The target is a HEAT repeat domain-containing protein from Burkholderiaceae: MENEGEIRLARELYAKCAIDFWVVLNERGHKPANRISNKARSLLESWGERGKAVDLLYPLLSHEQEAVRLAAATGLLDYGAPAQAIAVLRDISKNPEGFMAVTARILLRKHGISSLEDGSVH

We start from this 75-residue minibinder: SELLKRLAKAIKKAIKDDTEENREKVLKEIDRIIDSGDEVDPEIKDIARVFKKFLKKNSGILEVIYKNVKILLSS

The predicted pose of the binder on its target:
Amino acid sequence: MENEGEIRLARELYAKCAIDFWVVLNERGHKPANRISNKARSLLESWGERGKAVDLLYPLLSHEQEAVRLAAATGLLDYGAPAQAIAVLRDISKNPEGFMAVTARILLRKHGISSLEDGSVH
Amino acid sequence: SELLKRLAKAIKKAIKDDTEENREKVLKEIDRIIDSGDEVDPEIKDIARVFKKFLKKNSGILEVIYKNVKILLSS
């Protein structure tokens, strides 16, 4: 049974996990942060089994916090890698010194999405 | 790449057994990537520089670095 209230609460939980991961990693270390990451992954997989992963994550691609945008775009790579998820990764990847930017670059590289299309002008 | 495999192995050991010696080994393997000349493409060297910066600030980042290295090895 699905309703808009249920998916909205799940989306808020996914976003909270994305933010809390970094806070907990910095304050408590990697094991408790990994538990948060695992919770987010299980939530996404549950909604993905219902065919609703895109419905869950797509609104988060415009979230105000970079950690949430990165988590949403990362998750969507397994669910069709929609163009807006790729655009978010490209935008995050532009920070030359950010750790989230490094993760975005690695994900783009893995999926064969090079700067070639973006850099073909040069 | 053999350098990325060496780095992944060093990180795994440091996560399992968090000692100063094991952390220094991780930093050394990162430096080998940065200083590798033509063996490693420039994007990977830039990534390694960021890994070094954040590892020096926060040792808890090791597992996140490990996951990123595993993804690089899978591509």

Let's look at the site. The binder's third and fourth helices cover a hydrophobic strip formed by the target's Phe21, Phe99, Val102 and Ile106, with Thr103 alongside. Around it lie the target's polar Asn26, His30 and Asn34 and its charged Glu97, Arg109 and Lys110.

The structures, and every call on whether binding goes up, goes down or holds, come from computation, not measurement. We compare each candidate with the best design so far, the reference.

## Candidate 1

With p.Ile71Glu, in the fourth helix, we expect a weaker binder. The isoleucine rests against the target's Ile106 and Lys110. Glutamate makes a salt bridge to that lysine but gives up Ile106, and an exposed charge pair probably cannot repay the lost hydrophobic contact.

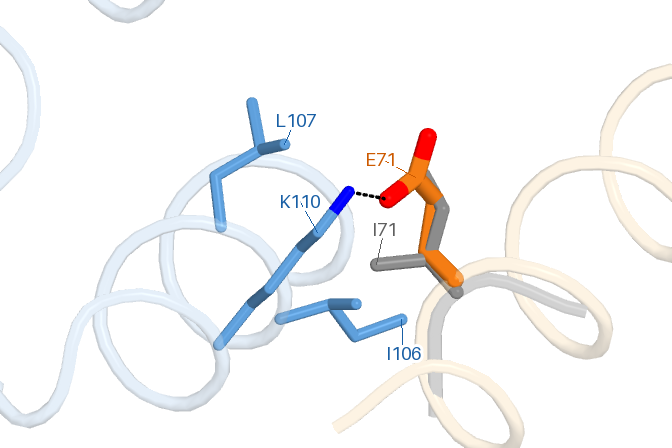
Here is p.Ile71Glu, old side chain gray and new one orange, with the target's Ile106, Leu107 and Lys110 in blue. Dashes in these pictures mark polar contacts in a single prediction; a bond that most other predictions lack is treated as absent in the text.

## Candidate 2

The pair p.Asn58Thr + p.Ile65Leu is expected to give a weaker binder. In the loop between the contacting helices, threonine loses the asparagine's hydrogen bond to the target's Asn26. In the fourth helix, leucine still meets the target's Phe99. The missing bond is a plausible cost, but we can't separate the two replacements.

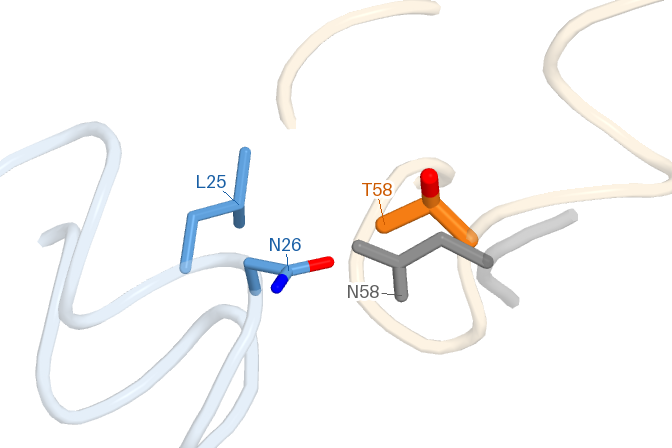
We see p.Asn58Thr beside the target's Leu25 and Asn26.

## Candidate 3

Next comes p.Phe51Val + p.Ser74Glu, expected to be a much weaker binder. The third helix's Phe51 lies against the target's Phe99 and Val102, which the smaller valine hardly reaches. Near the binder's end, Glu74 gains a salt bridge to the target's Lys110, apparently too little to offset looser packing in the centre.

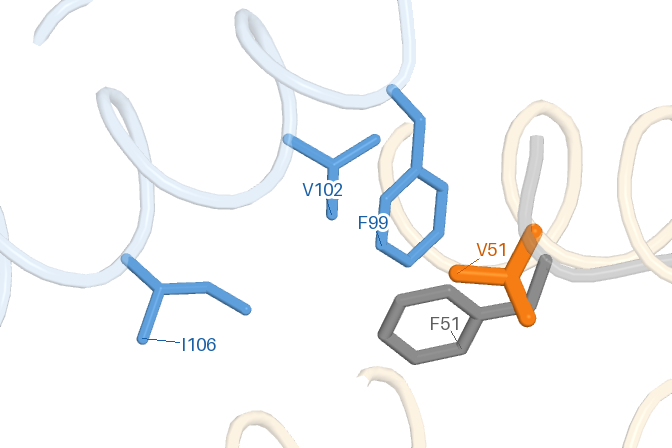
This is p.Phe51Val with the target's Phe99, Val102 and Ile106.

## Candidate 4

The candidate carrying p.Ile65Met is expected to be a weaker binder. Both side chains touch the target's Phe99, while the binder's Glu63 loses its hydrogen bond to the target's Asn34. The local contact explains little; perhaps a stiff, branched isoleucine fits better than a flexible methionine.

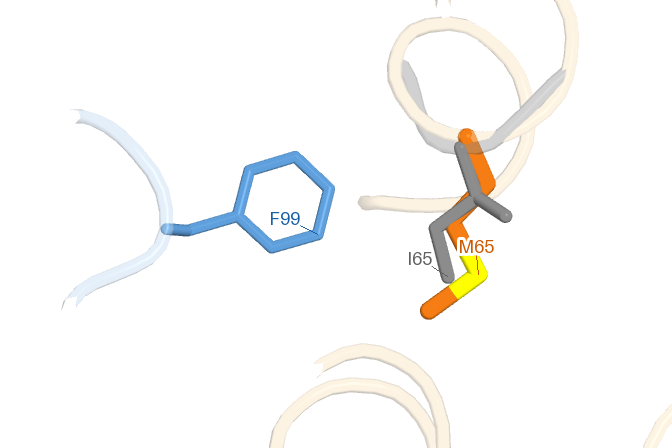
The replacement p.Ile65Met appears next to the target's Phe99.

## Candidate 5

For p.Ile44Tyr + p.Asn68Ile, we expect a much weaker binder. In the reference, Ile44 of the third helix leans on the target's Arg109, and Asn68 of the fourth hydrogen-bonds to the target's Thr103 and touches Ile106. Isoleucine's side chain cannot make that bond, but this candidate can't be placed reliably on the target, so its contacts are unknown.

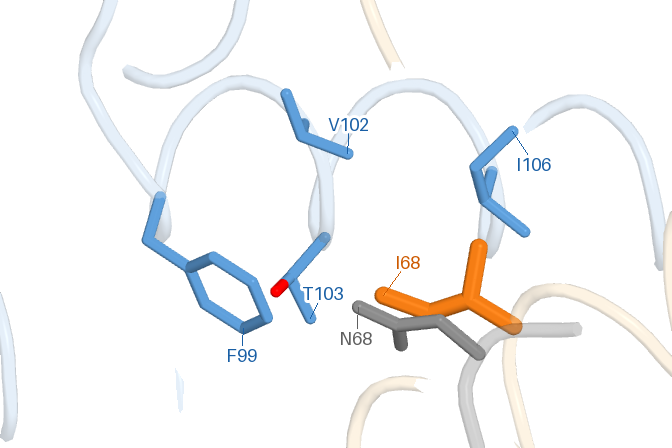
Here p.Asn68Ile is drawn with the target's Phe99, Val102, Thr103 and Ile106.

## Candidate 6

With p.Gly60Asn, early in the fourth helix, we expect a stronger binder. Glycine only grazes the target's Leu25 and His30. Asparagine hydrogen-bonds to the Leu25 backbone and settles against Leu25 and Gly29, so the amide seems to anchor an underused edge of the site. This becomes the reference.

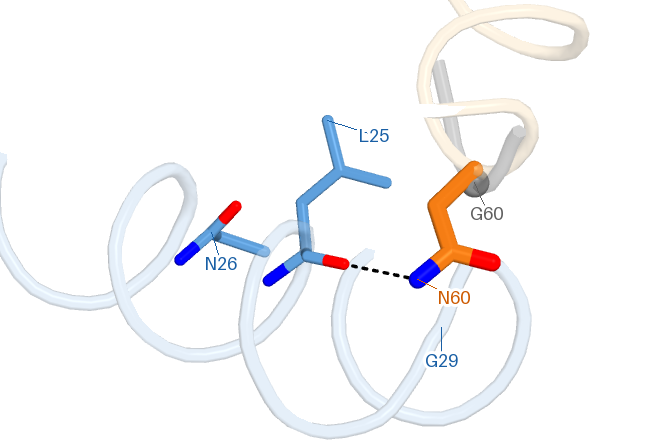
We see p.Gly60Asn with the target's Leu25, Asn26 and Gly29.

## Candidate 7

The candidate with p.Leu3Pro is expected to bind about equally well. Position 3 is in the first helix, where neither residue has lasting contact with the target. Proline can disrupt a helix, but presumably matters little so near the chain's start. We keep the reference.

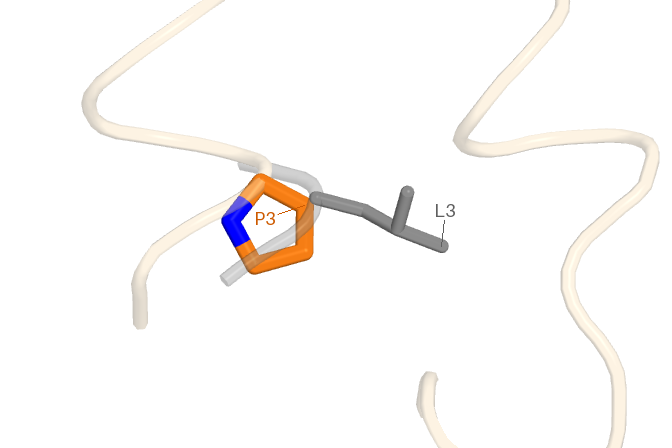
This is p.Leu3Pro, with no target residue near enough to draw.

## Candidate 8

Now p.Val64Trp, in the fourth helix, is expected to make a much weaker binder. Valine sits against the target's Phe21, Trp22 and Phe99; tryptophan meets Leu25, Phe99 and Val102 instead. Meanwhile the binder's Phe51 loses Phe99 and Val102, and its Val50 loses Phe99. The large ring appears to crowd its neighbours off the target.

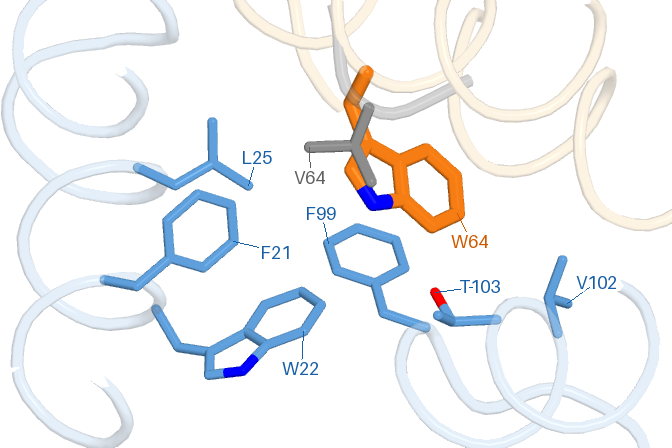
Around p.Val64Trp are the target's Phe21, Trp22, Leu25, Phe99 and Val102.

## Candidate 9

From p.Asn60Gly + p.Asn68Met we expect a much weaker binder. Two hydrogen bonds to the target disappear, from position 60 to the Leu25 backbone and from position 68 to Thr103, although methionine touches Phe99, Thr103 and Ile106. The drop exceeds the earlier gain from Asn60, suggesting that hydrophobic contact is a poor substitute for the Asn68 bond.

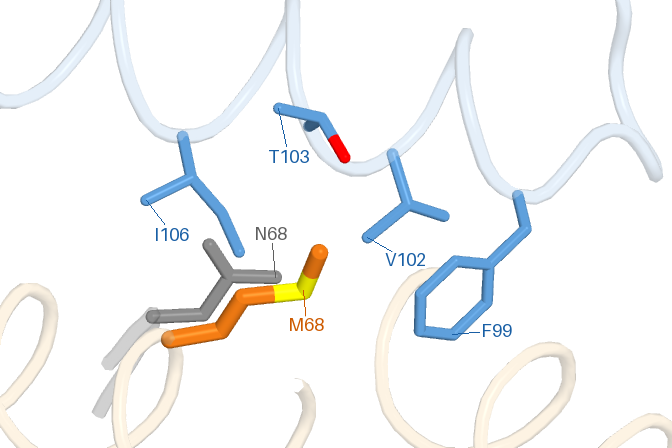
Here is p.Asn68Met among the target's Phe99, Val102, Thr103 and Ile106.

## Candidate 10

We meet p.Ile71Glu again, now alongside Asn60, and expect a weaker binder. As before, glutamate trades contact with the target's Ile106 for a salt bridge to Lys110. An anchor at the helix's other end doesn't seem to alter that balance.

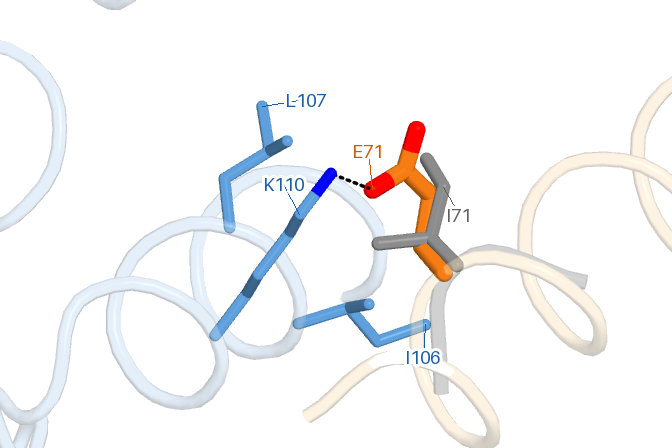
The target's Ile106, Leu107 and Lys110 are shown with p.Ile71Glu.

## Candidate 11

The combination p.Phe54Trp + p.Ile61Arg is expected to be a weaker binder. In the third helix, tryptophan keeps the target's Phe99, leaves Gly98, and adds Val102 and a hydrogen bond to the Glu97 backbone. In the fourth, arginine still touches Phe99 but brings a charge near it. The binder's Val50 and Phe51 lose Phe99, and its Asn60 loses the Leu25 bond, which may outweigh the gains.

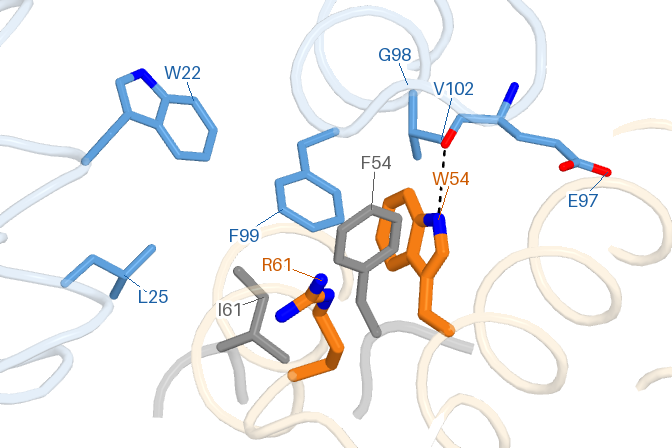
Both p.Phe54Trp and p.Ile61Arg appear with the target's Trp22, Leu25, Glu97, Gly98, Phe99 and Val102.

## Candidate 12

The combination p.Ile47Ser + p.Glu63Phe is expected to be a stronger binder. In the third helix, serine largely gives up the isoleucine's contact with the target's Val102 and Ile106. In the fourth, phenylalanine loses a hydrogen bond to the target's Asn34, but stays against His30 and Asn34 and reaches Phe21 and Leu25. That wider coverage may explain the gain, though neither replacement is tested alone. Both enter the reference.

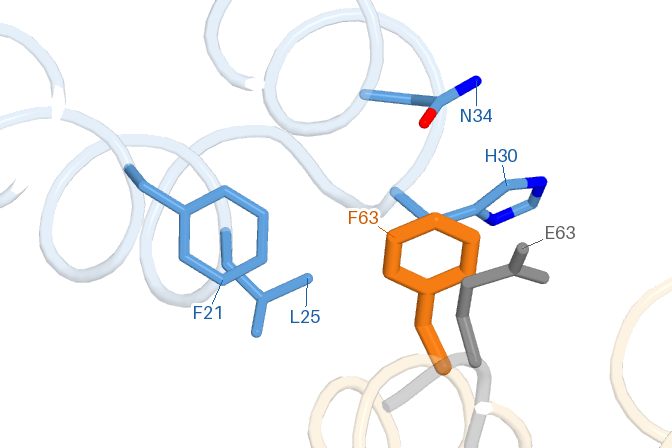
We see p.Glu63Phe with the target's Phe21, Leu25, His30 and Asn34.

## Candidate 13

With p.Asp41Glu + p.Val64Gln, we expect a stronger binder. Glu41, in a loop, keeps the salt bridge to the target's Arg109, and Gln64 touches the same target rings as valine: Phe21, Trp22 and Phe99. Other contacts shift both ways, with the binder's Phe63 losing Phe21, for instance, so there is no clear explanation. We carry both forward.

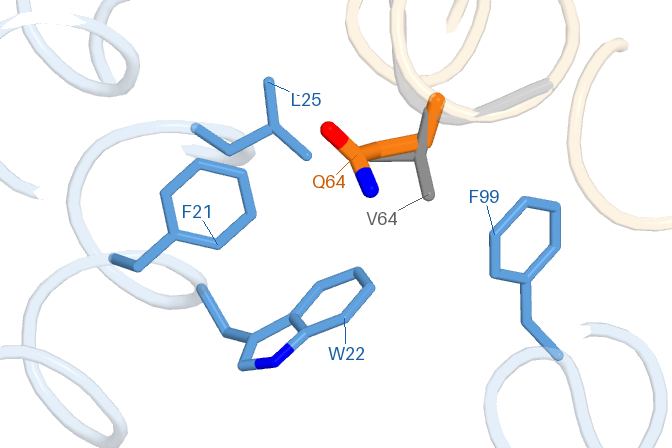
This is p.Val64Gln beside the target's Phe21, Trp22, Leu25 and Phe99.

## Candidate 14

Next, p.Gln64Val + p.Ile71Glu is expected to give a much weaker binder. Valine keeps the same aromatic neighbours, while Glu71 again exchanges the target's Ile106 for a salt bridge to Lys110. Glu71 alone costs less in earlier references, which hints that glutamine at 64 contributes something valine doesn't.

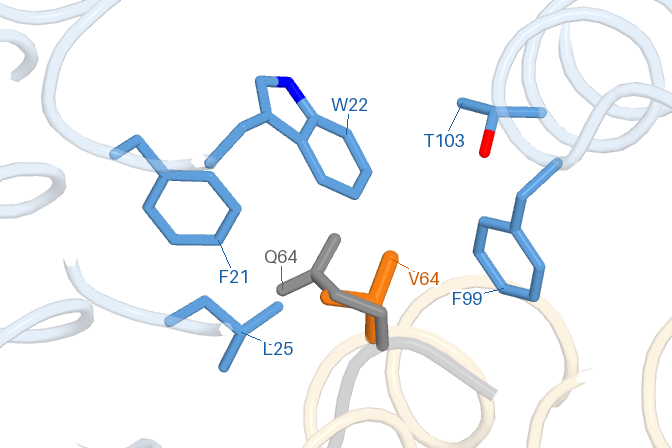
Here p.Gln64Val is drawn with the target's Phe21, Trp22, Leu25, Phe99 and Thr103.

## Candidate 15

For p.Phe51Asn, the expectation is a weaker binder. The small, polar side chain makes only faint contact with the target's Phe99 and Val102, which the ring covers. Valine also falls short of them, so this position probably needs size as well as hydrophobic character.

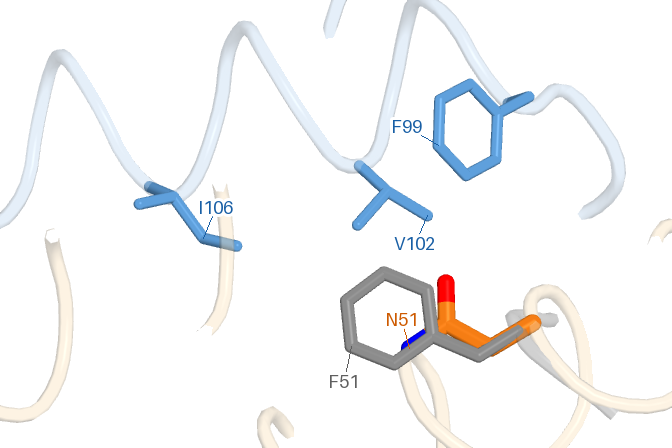
The target's Phe99, Val102 and Ile106 accompany p.Phe51Asn.

## Candidate 16

With p.Phe54His + p.Phe63Asp, we expect a binder of similar strength. Histidine leaves the target's Gly98 but stays on Phe99 and hydrogen-bonds to the backbone of Glu97 and Phe99. Aspartate keeps the target's His30 and bonds to Asn34. However, the binder's Lys53 and Asn58 lose their bonds to the target's backbone, so gains and losses may cancel. The reference stands.

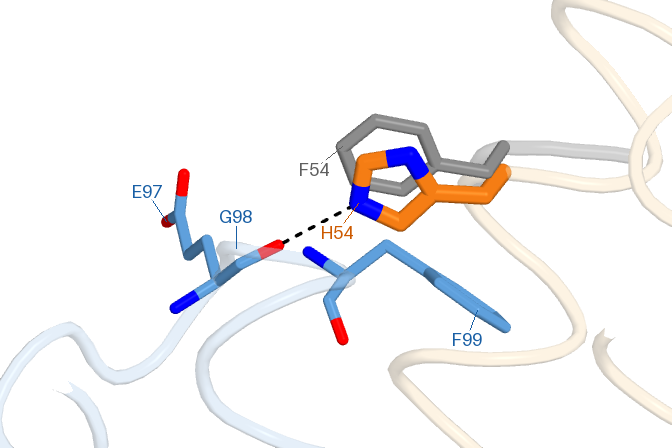
We see p.Phe54His next to the target's Glu97, Gly98 and Phe99.

## Candidate 17

The pair p.Glu41Trp + p.Gln64Leu is expected to make a much weaker binder. Tryptophan lies against the target's Arg109 but cannot keep the salt bridge. Leucine retains the glutamine's aromatic partners and adds the target's Leu25, yet the binder's Asn58 and Asn60 lose their bonds to the target's Asn26 backbone. These polar losses may explain the result, and either replacement could be responsible.

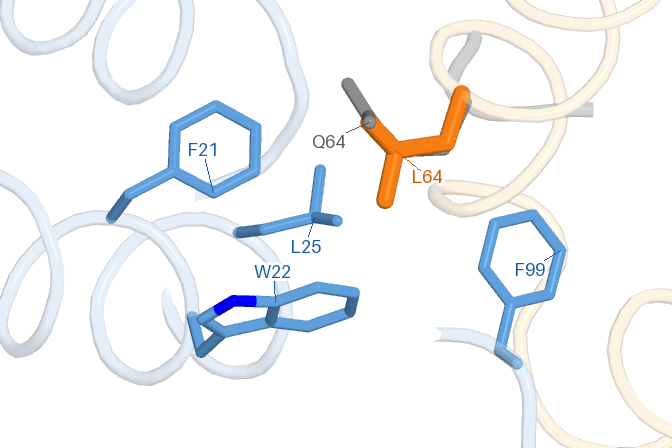
This is p.Gln64Leu among the target's Phe21, Trp22, Leu25 and Phe99.

## Candidate 18

Late in the fourth helix, p.Leu72Phe is expected to give a much weaker binder. Phenylalanine keeps the leucine's contact with the target's Ile106 and adds Arg109, so the contacts don't account for the drop. The rigid ring may simply fit less well.

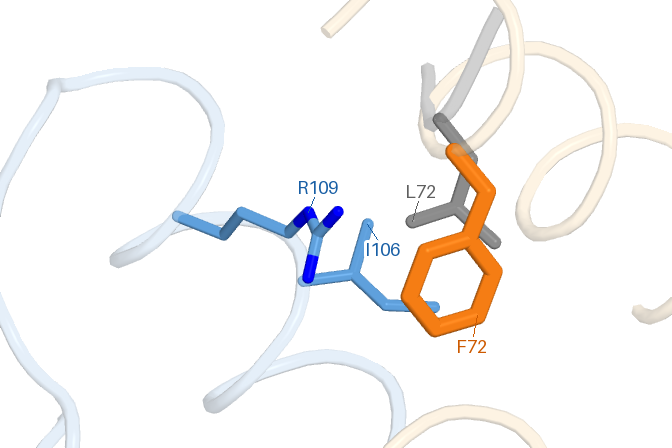
Here is p.Leu72Phe with the target's Ile106 and Arg109.

## Candidate 19

From p.Asn58Ile + p.Ile65Met we expect a much weaker binder. Ile58 loses the hydrogen bond to the target's Asn26 backbone, while Met65 remains against Phe99. Methionine alone costs less in the starting design, so losing the loop's bond plausibly adds to the damage.

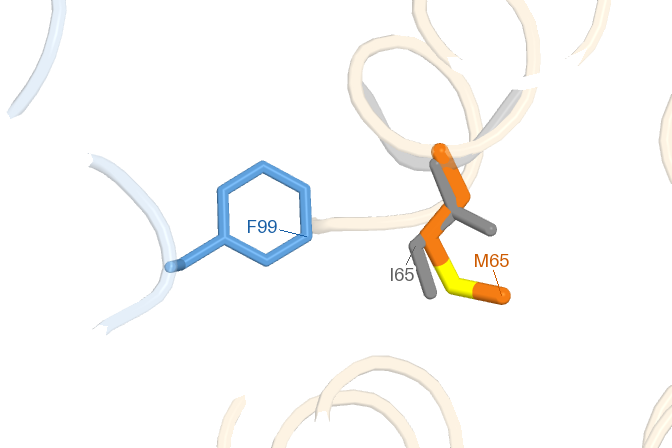
The target's Phe99 is shown beside p.Ile65Met.

## The final design and its lessons

The best design is candidate 13, expected to be a much stronger binder than the start. It carries p.Asp41Glu + p.Ile47Ser + p.Gly60Asn + p.Glu63Phe + p.Val64Gln, and its interface is predicted with confidence.

Its sequence is: SELLKRLAKAIKKAIKDDTEENREKVLKEIDRIIDSGDEVEPEIKDSARVFKKFLKKNSNILFQIYKNVKILLSS

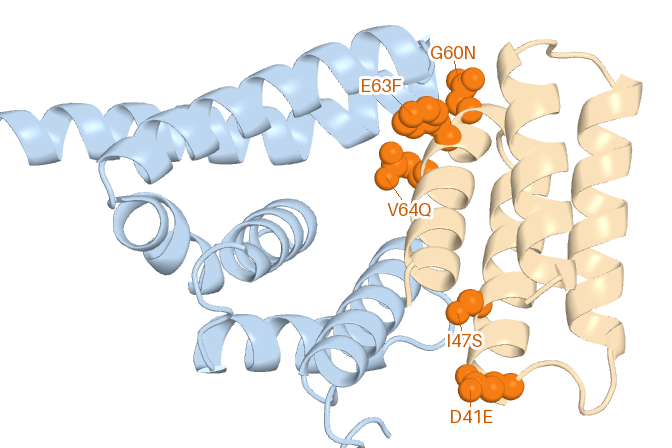
The whole final complex has the target in pale blue, the binder in pale orange and the side chains that differ from the start as orange spheres.

So what does this target want? The predictions favor a closely fitted hydrophobic centre. That means a large ring at binder position 51 over the target's Phe99 and Val102, the binder's Ile61 and Ile65 against Phe99, and its aliphatic Ile71 and Leu72 against Ile106.

They also favor polar anchors: asparagines at 58 and 60 for the target's backbone at Leu25 and Asn26, asparagine at 68 for Thr103, and acidic residues at 41 and 43 facing Arg109. Of these, only Asn60 is tested alone, and 43 is never varied. Paired replacements suggest glutamine at 64 against the target's aromatic cluster, and some latitude elsewhere: serine can serve at 47, and histidine at 54 with aspartate at 63 does about as well as two phenylalanines.

Finally, the predictions argue against bulky rings at 64 or 72, shrinking 51, making the polar anchors hydrophobic, and giving up contact with the target's Ile106 for a salt bridge to Lys110.